# Design review: an antibody Fv against SecB

The target is preprotein translocase subunit SecB from Bacteroidia.

Target sequence: MEEQDKLESGFQINNMILLESSFKRINNVSFGDNIGNDLSINVDVNVKDKTIIVAEEVSVVQKFQETEQVNIKVKMVGIFDVIGNSTITDLNEFGRVNGAAIIFPYIREHITNLSLKGGIGPILLPPVNFTKLKQE

Starting Fv, numbered sequentially along each chain: VH: QVQLVQSGAEVKKPGASVKVSCKASGYSSDIQIIHWVRQAPGQGLEWMGYILLEYGFAKYNEKFKGKATMTSDTSASTAYMELSSLRSDDTAVYYCARRKEDSHALYYWGQGTTVTVSS VL: DIVMTQSPSTLSASVGDRVTITCKASQSIDDDLAWYQQKPGKAPKLLISDASKLQSGVPSRFSGSGSGTEFTLTISSLQPDDFATYFCQQYYITPWTFGQGTKLEIK

Predicted structure:
């Protein structure tokens, strides 16, 4: 018997829901090399039965020379059913790491879409290692 | 402490629809999931799906997609299940159920709602 | 879908007997299995979760065992209150599925 049965999906993705989408910019944004994007990520996990609800909020604040010119906030909720894993601790860890990592690319794409529509060029979020992201 | 109280029995004609309610009582500081299970006369149990009340998200057993519609009223802690285009083989007892806090299995069961479809 | 097959479909026994009901899954479900008791006109009652975890208020003559694909419910000394229909149910993967039931009748 192959251990590879454990390498397939150990969960079902039931839904992802956009809860908040916010884009704000000043009228006259500056372009150039002195632009900084401050990224913050908040993940809230709630476990019910074998269902894991992961709320993920990503904020980007873009500053030019320390002055905020763009503010983006996107919040999504993922709803997952986990196969075979029954402990509450394991389900919470799954949500914090695997669930968050599954949701993040959707938020990344949405933020890029918002920035393009906002006329400021694409903002592309970097990869994030959710195993190293600390919960508050 | 948790109680699941369902609406009363219904008699319907083929083609009609019916909406069954399931009111959960007890402390609810948490997101609630209510499962629906059907039992046709003299038959076994069939899991129909669940509804996550706070987000109104329903997961359906594919067998019942298009037949059943699950909704919720979070402020009333009530789950609803509507059955459409009723046929005689929709005659069954419909249960709502919920897990106990320390178990993944269905511990709390409503009393059941008998739906009879007769021509 | 995971098919849950119970055997026997009907079991006749006398008070005091030791009875065993078997439940077989069409694929491994680890220990994500529950046993329910149902009496006529009543909702199912959870007896055992996680294949072997006896629920509070359930008499100790009930026990569950097994993992993977084969599971058993055992009643060590049958009492009059135990004549009912018994269902197994998996909650490993959706859709959740039940066995077809075992009716336990008085001999």
């Amino acid at each position: 018997m192959e251990e590879q049965d454990k390498l397939e999906s150990g969960f079902q993705i039931n839904n992802m829901i956009l809860l908040e989408s916010s884009f704000k910019r000043i009228n006259n944004v500056s372009f150039g090399d002195n632009i900084g994007n401050d990224l913050s990520i908040n993940v809230d996990v709630n476990v019910k039965d074998k269902t894991i609800i992961v709320a993920e909020e990503v904020s980007v604040v873009q500053k030019f020379q320390e002055t905020e010119q763009v503010n983006i906030k996107v919040k999504m909720v993922g709803i997952f059913d986990v196969i075979g894993n029954s402990t509450i601790t394991d389900l919470n860890e799954f949500g914090r790491v695997n669930g968050a990592a599954i949701i993040f690319p959707y938020i990344r794409e949405h933020i890029t879409n918002l920035s393009l529509k906002g006329g400021i060029g694409p903002i592309l979020l970097p990869p994030v290692n959710f195993t190293k992201l600390k919960q508050e | 402490q948790v109680q699941l109280v369902q609406s009363g029995a219904e008699v319907k004609k083929p083609g009609a629809s019916v909406k069954v309610s399931c009111k959960a009582s007890g402390y609810s500081s948490d997101i609630q999931i209510i499962h629906w299970v059907r039992q046709a006369p003299g038959q076994g149990l069939e899991w129909m799906g669940y509804i996550l009340l706070e987000y109104g998200f329903a997961k359906y057993n594919e067998k019942f997609k298009g037949k059943a519609t699950m909704t919720s009223d979070t402020s009333a802690s009530t789950a609803y299940m509507e059955l459409s285009s009723l046929r005689s083989d929709d005659t069954a007892v419909y249960y709502c159920a919920r897990r106990k806090e320390d178990s993944h299995a269905l511990y709390y069961w409503g009393q059941g709602t008998t739906v009879t479809v007769s021509s | 879908d995971i098919v849950m097959t119970q055997s026997p479909s009907t079991l006749s026994a006398s008070v005091g007997d030791r009875v065993t009901i078997t439940c077989k899954a069409s694929q491994s479900i680890d220990d994500d299995l529950a046993w329910y008791q149902q009496k006529p006109g009543k909702a199912p009652k959870l007896l055992i979760s996680d294949a072997s975890k006896l629920q509070s208020g359930v008499p100790s003559r009930f026990s569950g065992s097994g993992s993977g694909t084969e599971f058993t419910l055992t009643i060590s000394s049958l009492q009059p209150d135990d004549f009912a229909t018994y269902f197994c149910q998996q909650y490993y993967i959706t859709p959740w599925t039940f066995g077809q039931g075992t009716k336990l009748e008085i001999k």

All structures and binding changes here are computed predictions, not experimental observations.

## VH CDR1 and CDR2

The first mutant is VH Asp30Leu, at a CDR1 position where the aspartate makes no lasting contact with the target. Flagging this swap: predicted binding is far looser than for the starting Fv, which remains the working design. The mutant cannot be placed reliably on SecB, so contacts do not explain the loss. The aspartate may support the loop's shape or offer a favorable charge toward target Lys48.

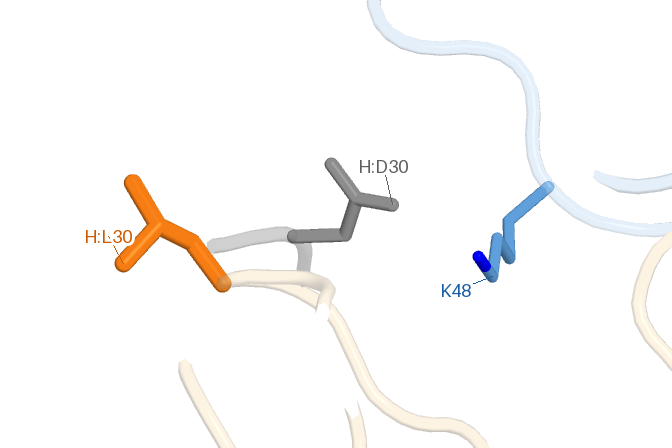
VH Asp30Leu with target Lys48, showing the old side chain in gray, the new one in orange and the target in blue. Here and below, any dashes link polar atoms that lie close in one sampled model; a bond that most other predictions lack is treated as absent in the text.

VH Phe57Val changes a CDR2 ring that rests against target Asn14, Asn15 and Ile79. The variant probably binds more strongly, by prediction, and becomes the working design. Valine keeps target Asn15 and Ile79 and trades Asn14 for Ile17. Nearby, VH Lys59 loses its hydrogen bond to target Gln12 and its salt bridge to target Asp81. A gain despite those losses suggests that an aliphatic side chain fits against the target's isoleucines better than a broad ring does.

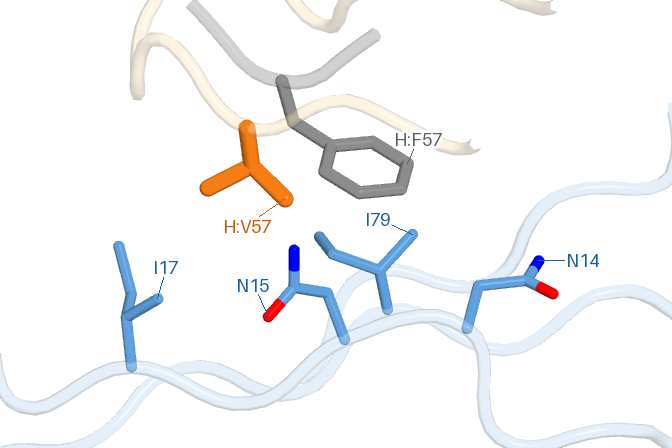
VH Phe57Val with target Asn14, Asn15, Ile17 and Ile79.

Next door, VH Ala58Asn replaces an alanine that only grazes target Asn15. Under this swap, predicted affinity goes down, and alanine stays. The asparagine forms a hydrogen bond, involving backbone, with target Asn15. That bond may not repay the cost of stripping water from the amide or of fitting a larger residue into the loop.

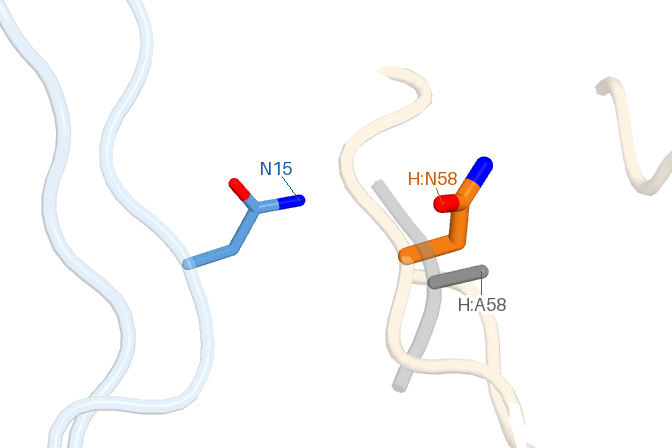
VH Ala58Asn with target Asn15.

VH Lys59Gln removes the charge from a side chain that now lies against target Asn14. The variant's modelled binding falls far short of the working design's, so lysine is kept. No dependable bound structure emerges for the mutant. Although the working design lacks the salt bridge to target Asp81 at this stage, attraction to that acid may still matter, and a neutral glutamine could not supply it.

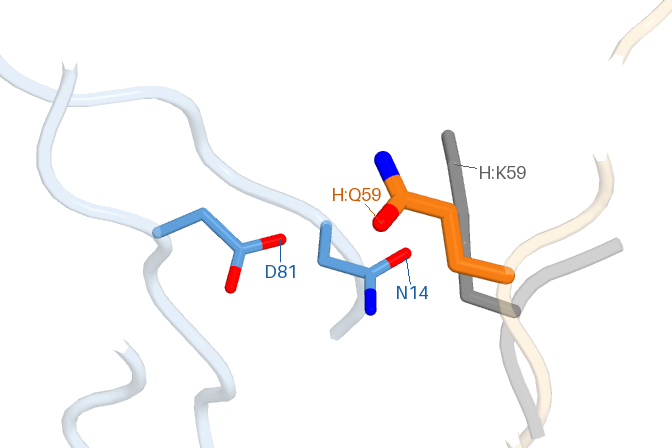
VH Lys59Gln with target Asn14 and Asp81.

## The CDR3 loops and VH CDR2

VL Thr94Tyr alters a CDR3 threonine that hydrogen-bonds to target Gln12. This swap is flagged as probably tighter in the predictions, and it joins the working design. Tyrosine holds target Gln12 through a backbone hydrogen bond and lies against target Asp81, while VH Lys59 regains its salt bridge to that aspartate. The ring plausibly fills space beside the acid and steadies the charge pair.

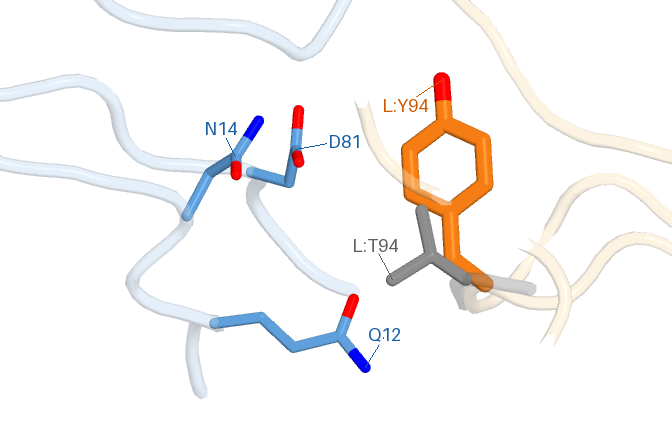
VL Thr94Tyr with target Gln12, Asn14 and Asp81.

VH Arg99Gly deletes a CDR3 side chain that presses against target Asp49 and forms a salt bridge with it. The variant is expected to bind about as strongly as the working design and is not carried forward. Glycine hardly reaches target Asp49, but VH His35 gains a hydrogen bond to that residue, VH His104 bonds to its backbone, and VH Ile33 meets target Lys48. Meanwhile, VH Tyr55 loses contact with target Ile53, and VL Tyr94 loses its bond to target Gln12. Either the arginine's salt bridge is worth little or the rearranged contacts make up for it.

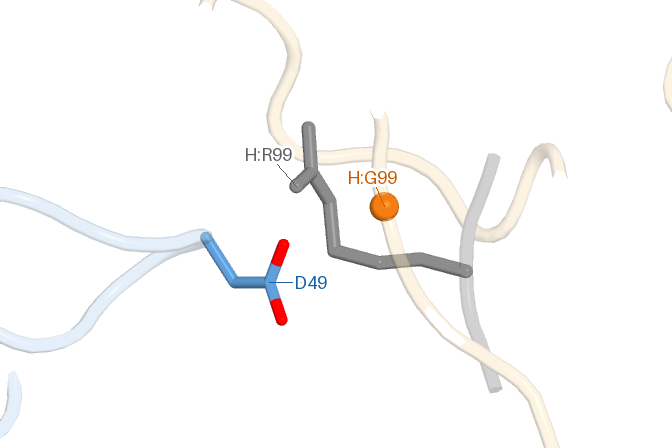
VH Arg99Gly with target Asp49.

VH Val57Leu lengthens the side chain that touches target Asn15, Ile17 and Ile79. Under this swap, computed affinity holds roughly steady, and valine stays. Leucine retains target Asn15 and Ile17 but not Ile79. Elsewhere, VH Ile33 picks up target Lys48, and the salt bridge from VH Lys59 to target Asp81 drops out. The position seems to accept either branched aliphatic residue, perhaps because both reach target Ile17, which phenylalanine does not.

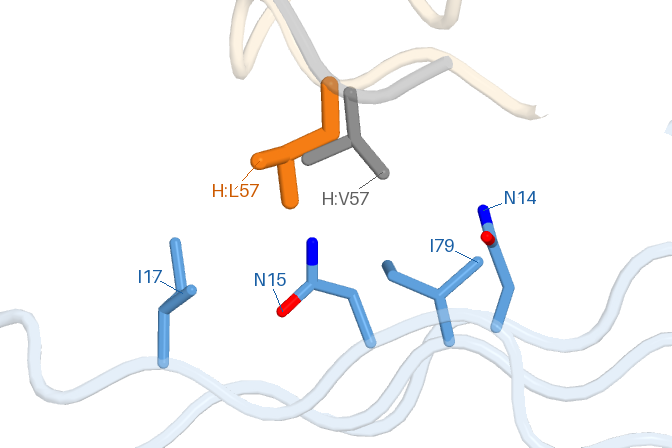
VH Val57Leu with target Asn14, Asn15, Ile17 and Ile79.

VL Tyr94Val replaces the tyrosine that sits against target Asp81 and shares a backbone hydrogen bond with target Gln12. In predicted binding, this variant underperforms the working design and is set aside. Valine keeps both contacts, and VH Ile33 gains target Lys48. However, VH Lys59 loses its salt bridge to target Asp81, and VH Tyr55 comes away from target Ile53. Like threonine, valine is small and beta-branched, and it may lack the bulk to support the neighboring VH contacts.

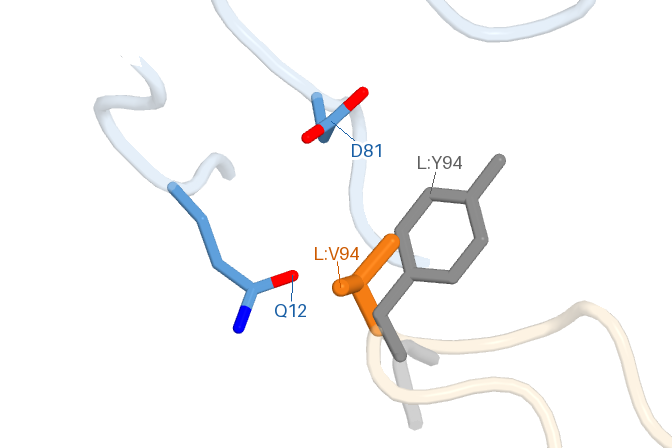
VL Tyr94Val with target Gln12 and Asp81.

VH Arg99Lys puts a different positive group in place of the arginine paired with target Asp49. Flagging this swap: its computed binding is probably indistinguishable from the working design's, so arginine stays. Lysine reproduces both the packing and the salt bridge. VH Ile33 gains contact with target Lys48, while VH Arg98 ends up near that lysine's like charge. Since glycine does about as well as either basic residue, positive charge at VH position 99 appears to bring little net benefit.

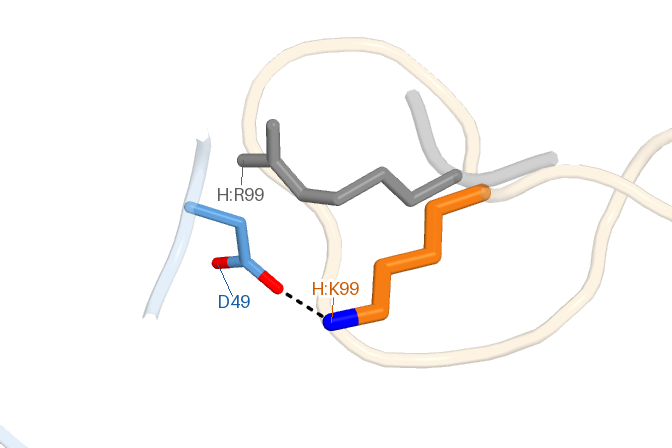
VH Arg99Lys with target Asp49.

VH Tyr50Met swaps out a CDR2 tyrosine that hydrogen-bonds to target Asn14 and Asp81 and also leans on the aspartate. The variant is predicted to bind far less strongly, and tyrosine is retained. Its position on the target is too uncertain to assign new contacts. Methionine offers neither a hydroxyl nor a rigid ring, so the likely cause is the loss of a well-placed polar anchor, though this mutant cannot separate the two features.

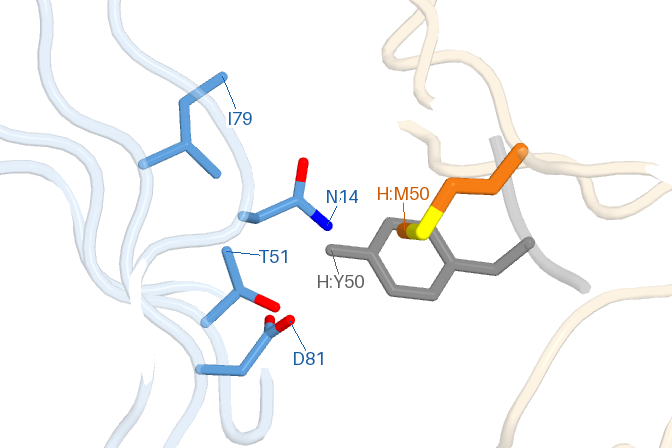
VH Tyr50Met with target Asn14, Thr51, Ile79 and Asp81.

## Around the target's Asp49 and Ile83 loops

VL Ile93Asn makes a CDR3 residue polar where it touches target Gln12 and Ile83. Under this swap, modelled affinity drops, so isoleucine stays. Asparagine still meets target Ile83 but leaves Gln12, and VL Tyr94 also loses its bond to that glutamine. VH Ile33 gains target Lys48 and VH His35 bonds to target Asp49, while VH Arg99 approaches the like charge of target Lys48. An amide is probably a poor partner for the hydrophobic target Ile83, and the lost hold on target Gln12 may add to the cost.

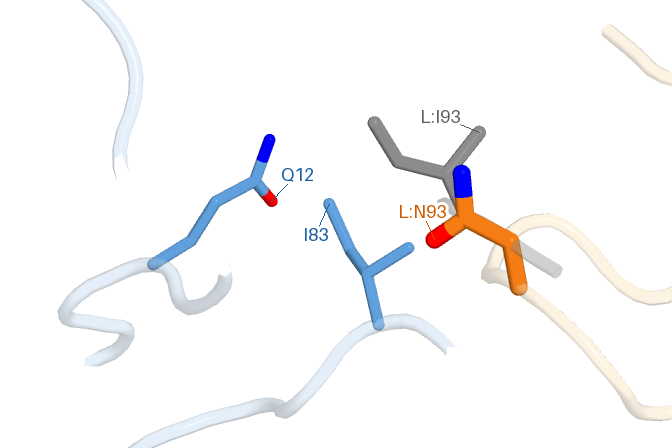
VL Ile93Asn with target Gln12 and Ile83.

VH Arg99Phe exchanges the arginine bridged to target Asp49 for an uncharged ring. In predicted binding, the variant outperforms the working design and takes its place. Phenylalanine lies against both target Asp49 and Lys50. VH Ile33 now touches target Lys48 and Asp49, and VH Glu101 forms a salt bridge with target Lys48. In exchange, VH Val57 leaves target Asn15 and VH His104 leaves target Lys50. With arginine, lysine and glycine roughly tied, the likely advantage is a flat, rigid surface covering this loop, charged though the loop is.

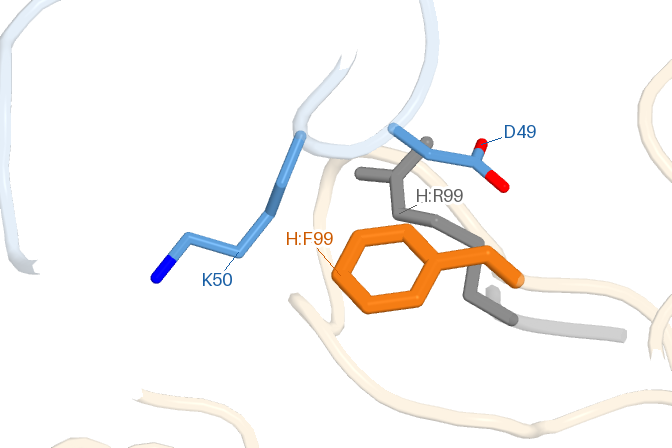
VH Arg99Phe with target Asp49 and Lys50.

VL Tyr91Asn shrinks a CDR3 residue that makes a backbone hydrogen bond with target Lys50. This swap is flagged as about level with the working design in predicted affinity, and it is not adopted. The bond survives, suggesting that it does not depend on the ring. VH His104 gains a hydrogen bond to target Asn85, and VL Asp32 meets target Gly84. VH Glu101 loses both its salt bridge to target Lys48 and its unfavorable closeness to target Asp49, changes that may offset each other.

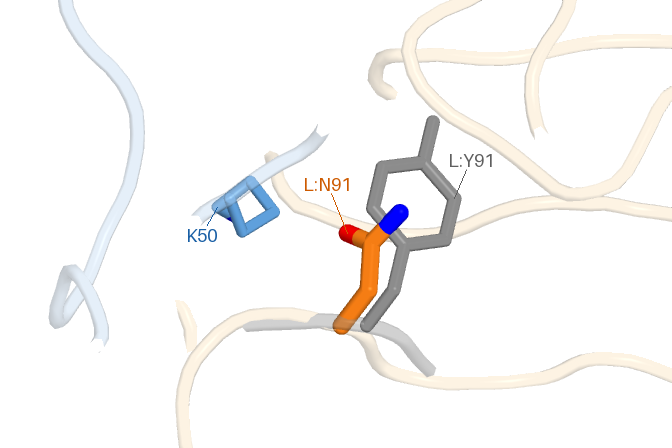
VL Tyr91Asn with target Lys50.

VL Asp31Asn neutralizes a CDR1 aspartate that hydrogen-bonds to target Asn85. The variant is expected to bind about as strongly, leaving the working design unchanged. Asparagine only brushes target Asn85. The original bond probably adds little, perhaps because water can replace it.

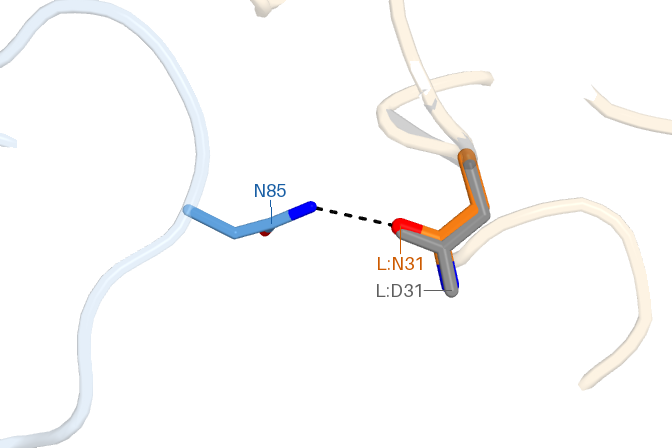
VL Asp31Asn with target Asn85.

## The whole interface

The best design of the series carries VH Phe57Val + VH Arg99Phe + VL Thr94Tyr. It is predicted to bind far better than the starting Fv, and its interface is modelled with confidence.

Final sequence: VH: QVQLVQSGAEVKKPGASVKVSCKASGYSSDIQIIHWVRQAPGQGLEWMGYILLEYGVAKYNEKFKGKATMTSDTSASTAYMELSSLRSDDTAVYYCARFKEDSHALYYWGQGTTVTVSS VL: DIVMTQSPSTLSASVGDRVTITCKASQSIDDDLAWYQQKPGKAPKLLISDASKLQSGVPSRFSGSGSGTEFTLTISSLQPDDFATYFCQQYYIYPWTFGQGTKLEIK

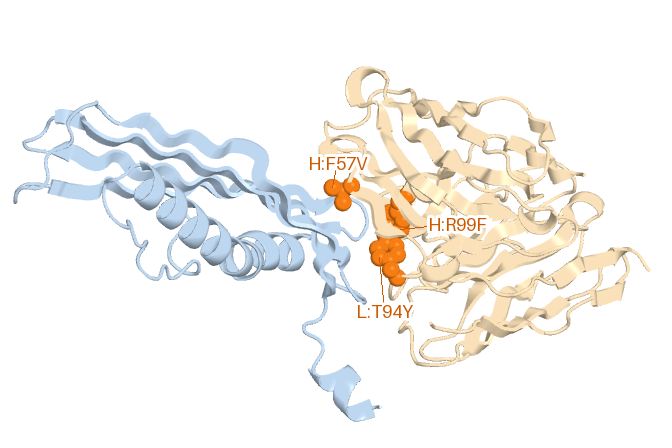
The final complex, with SecB in pale blue, the Fv in pale orange and the side chains that differ from the start as orange spheres.

Around target Asp81, the predictions favor tyrosine at VH 50, lysine at VH 59 and tyrosine at VL 94. Against target Ile17 and Ile79, they favor an aliphatic residue at VH 57, with valine and leucine about equal. VH Leu52 and Tyr55 extend that hydrophobic contact over target Leu19, Ile53 and Val77, although neither is varied here.

On the loops, the predictions favor phenylalanine at VH 99 over target Asp49 and Lys50, and isoleucine at VL 93 against target Ile83. VL 31 and VL 91 both tolerate asparagine.

The swaps most worth avoiding, given their large predicted losses, are VH Tyr50Met, VH Lys59Gln and VH Asp30Leu, even though that aspartate has no stable target contact. The predictions also argue against phenylalanine at VH 57, small beta-branched residues at VL 94, and asparagine at VH 58 or VL 93.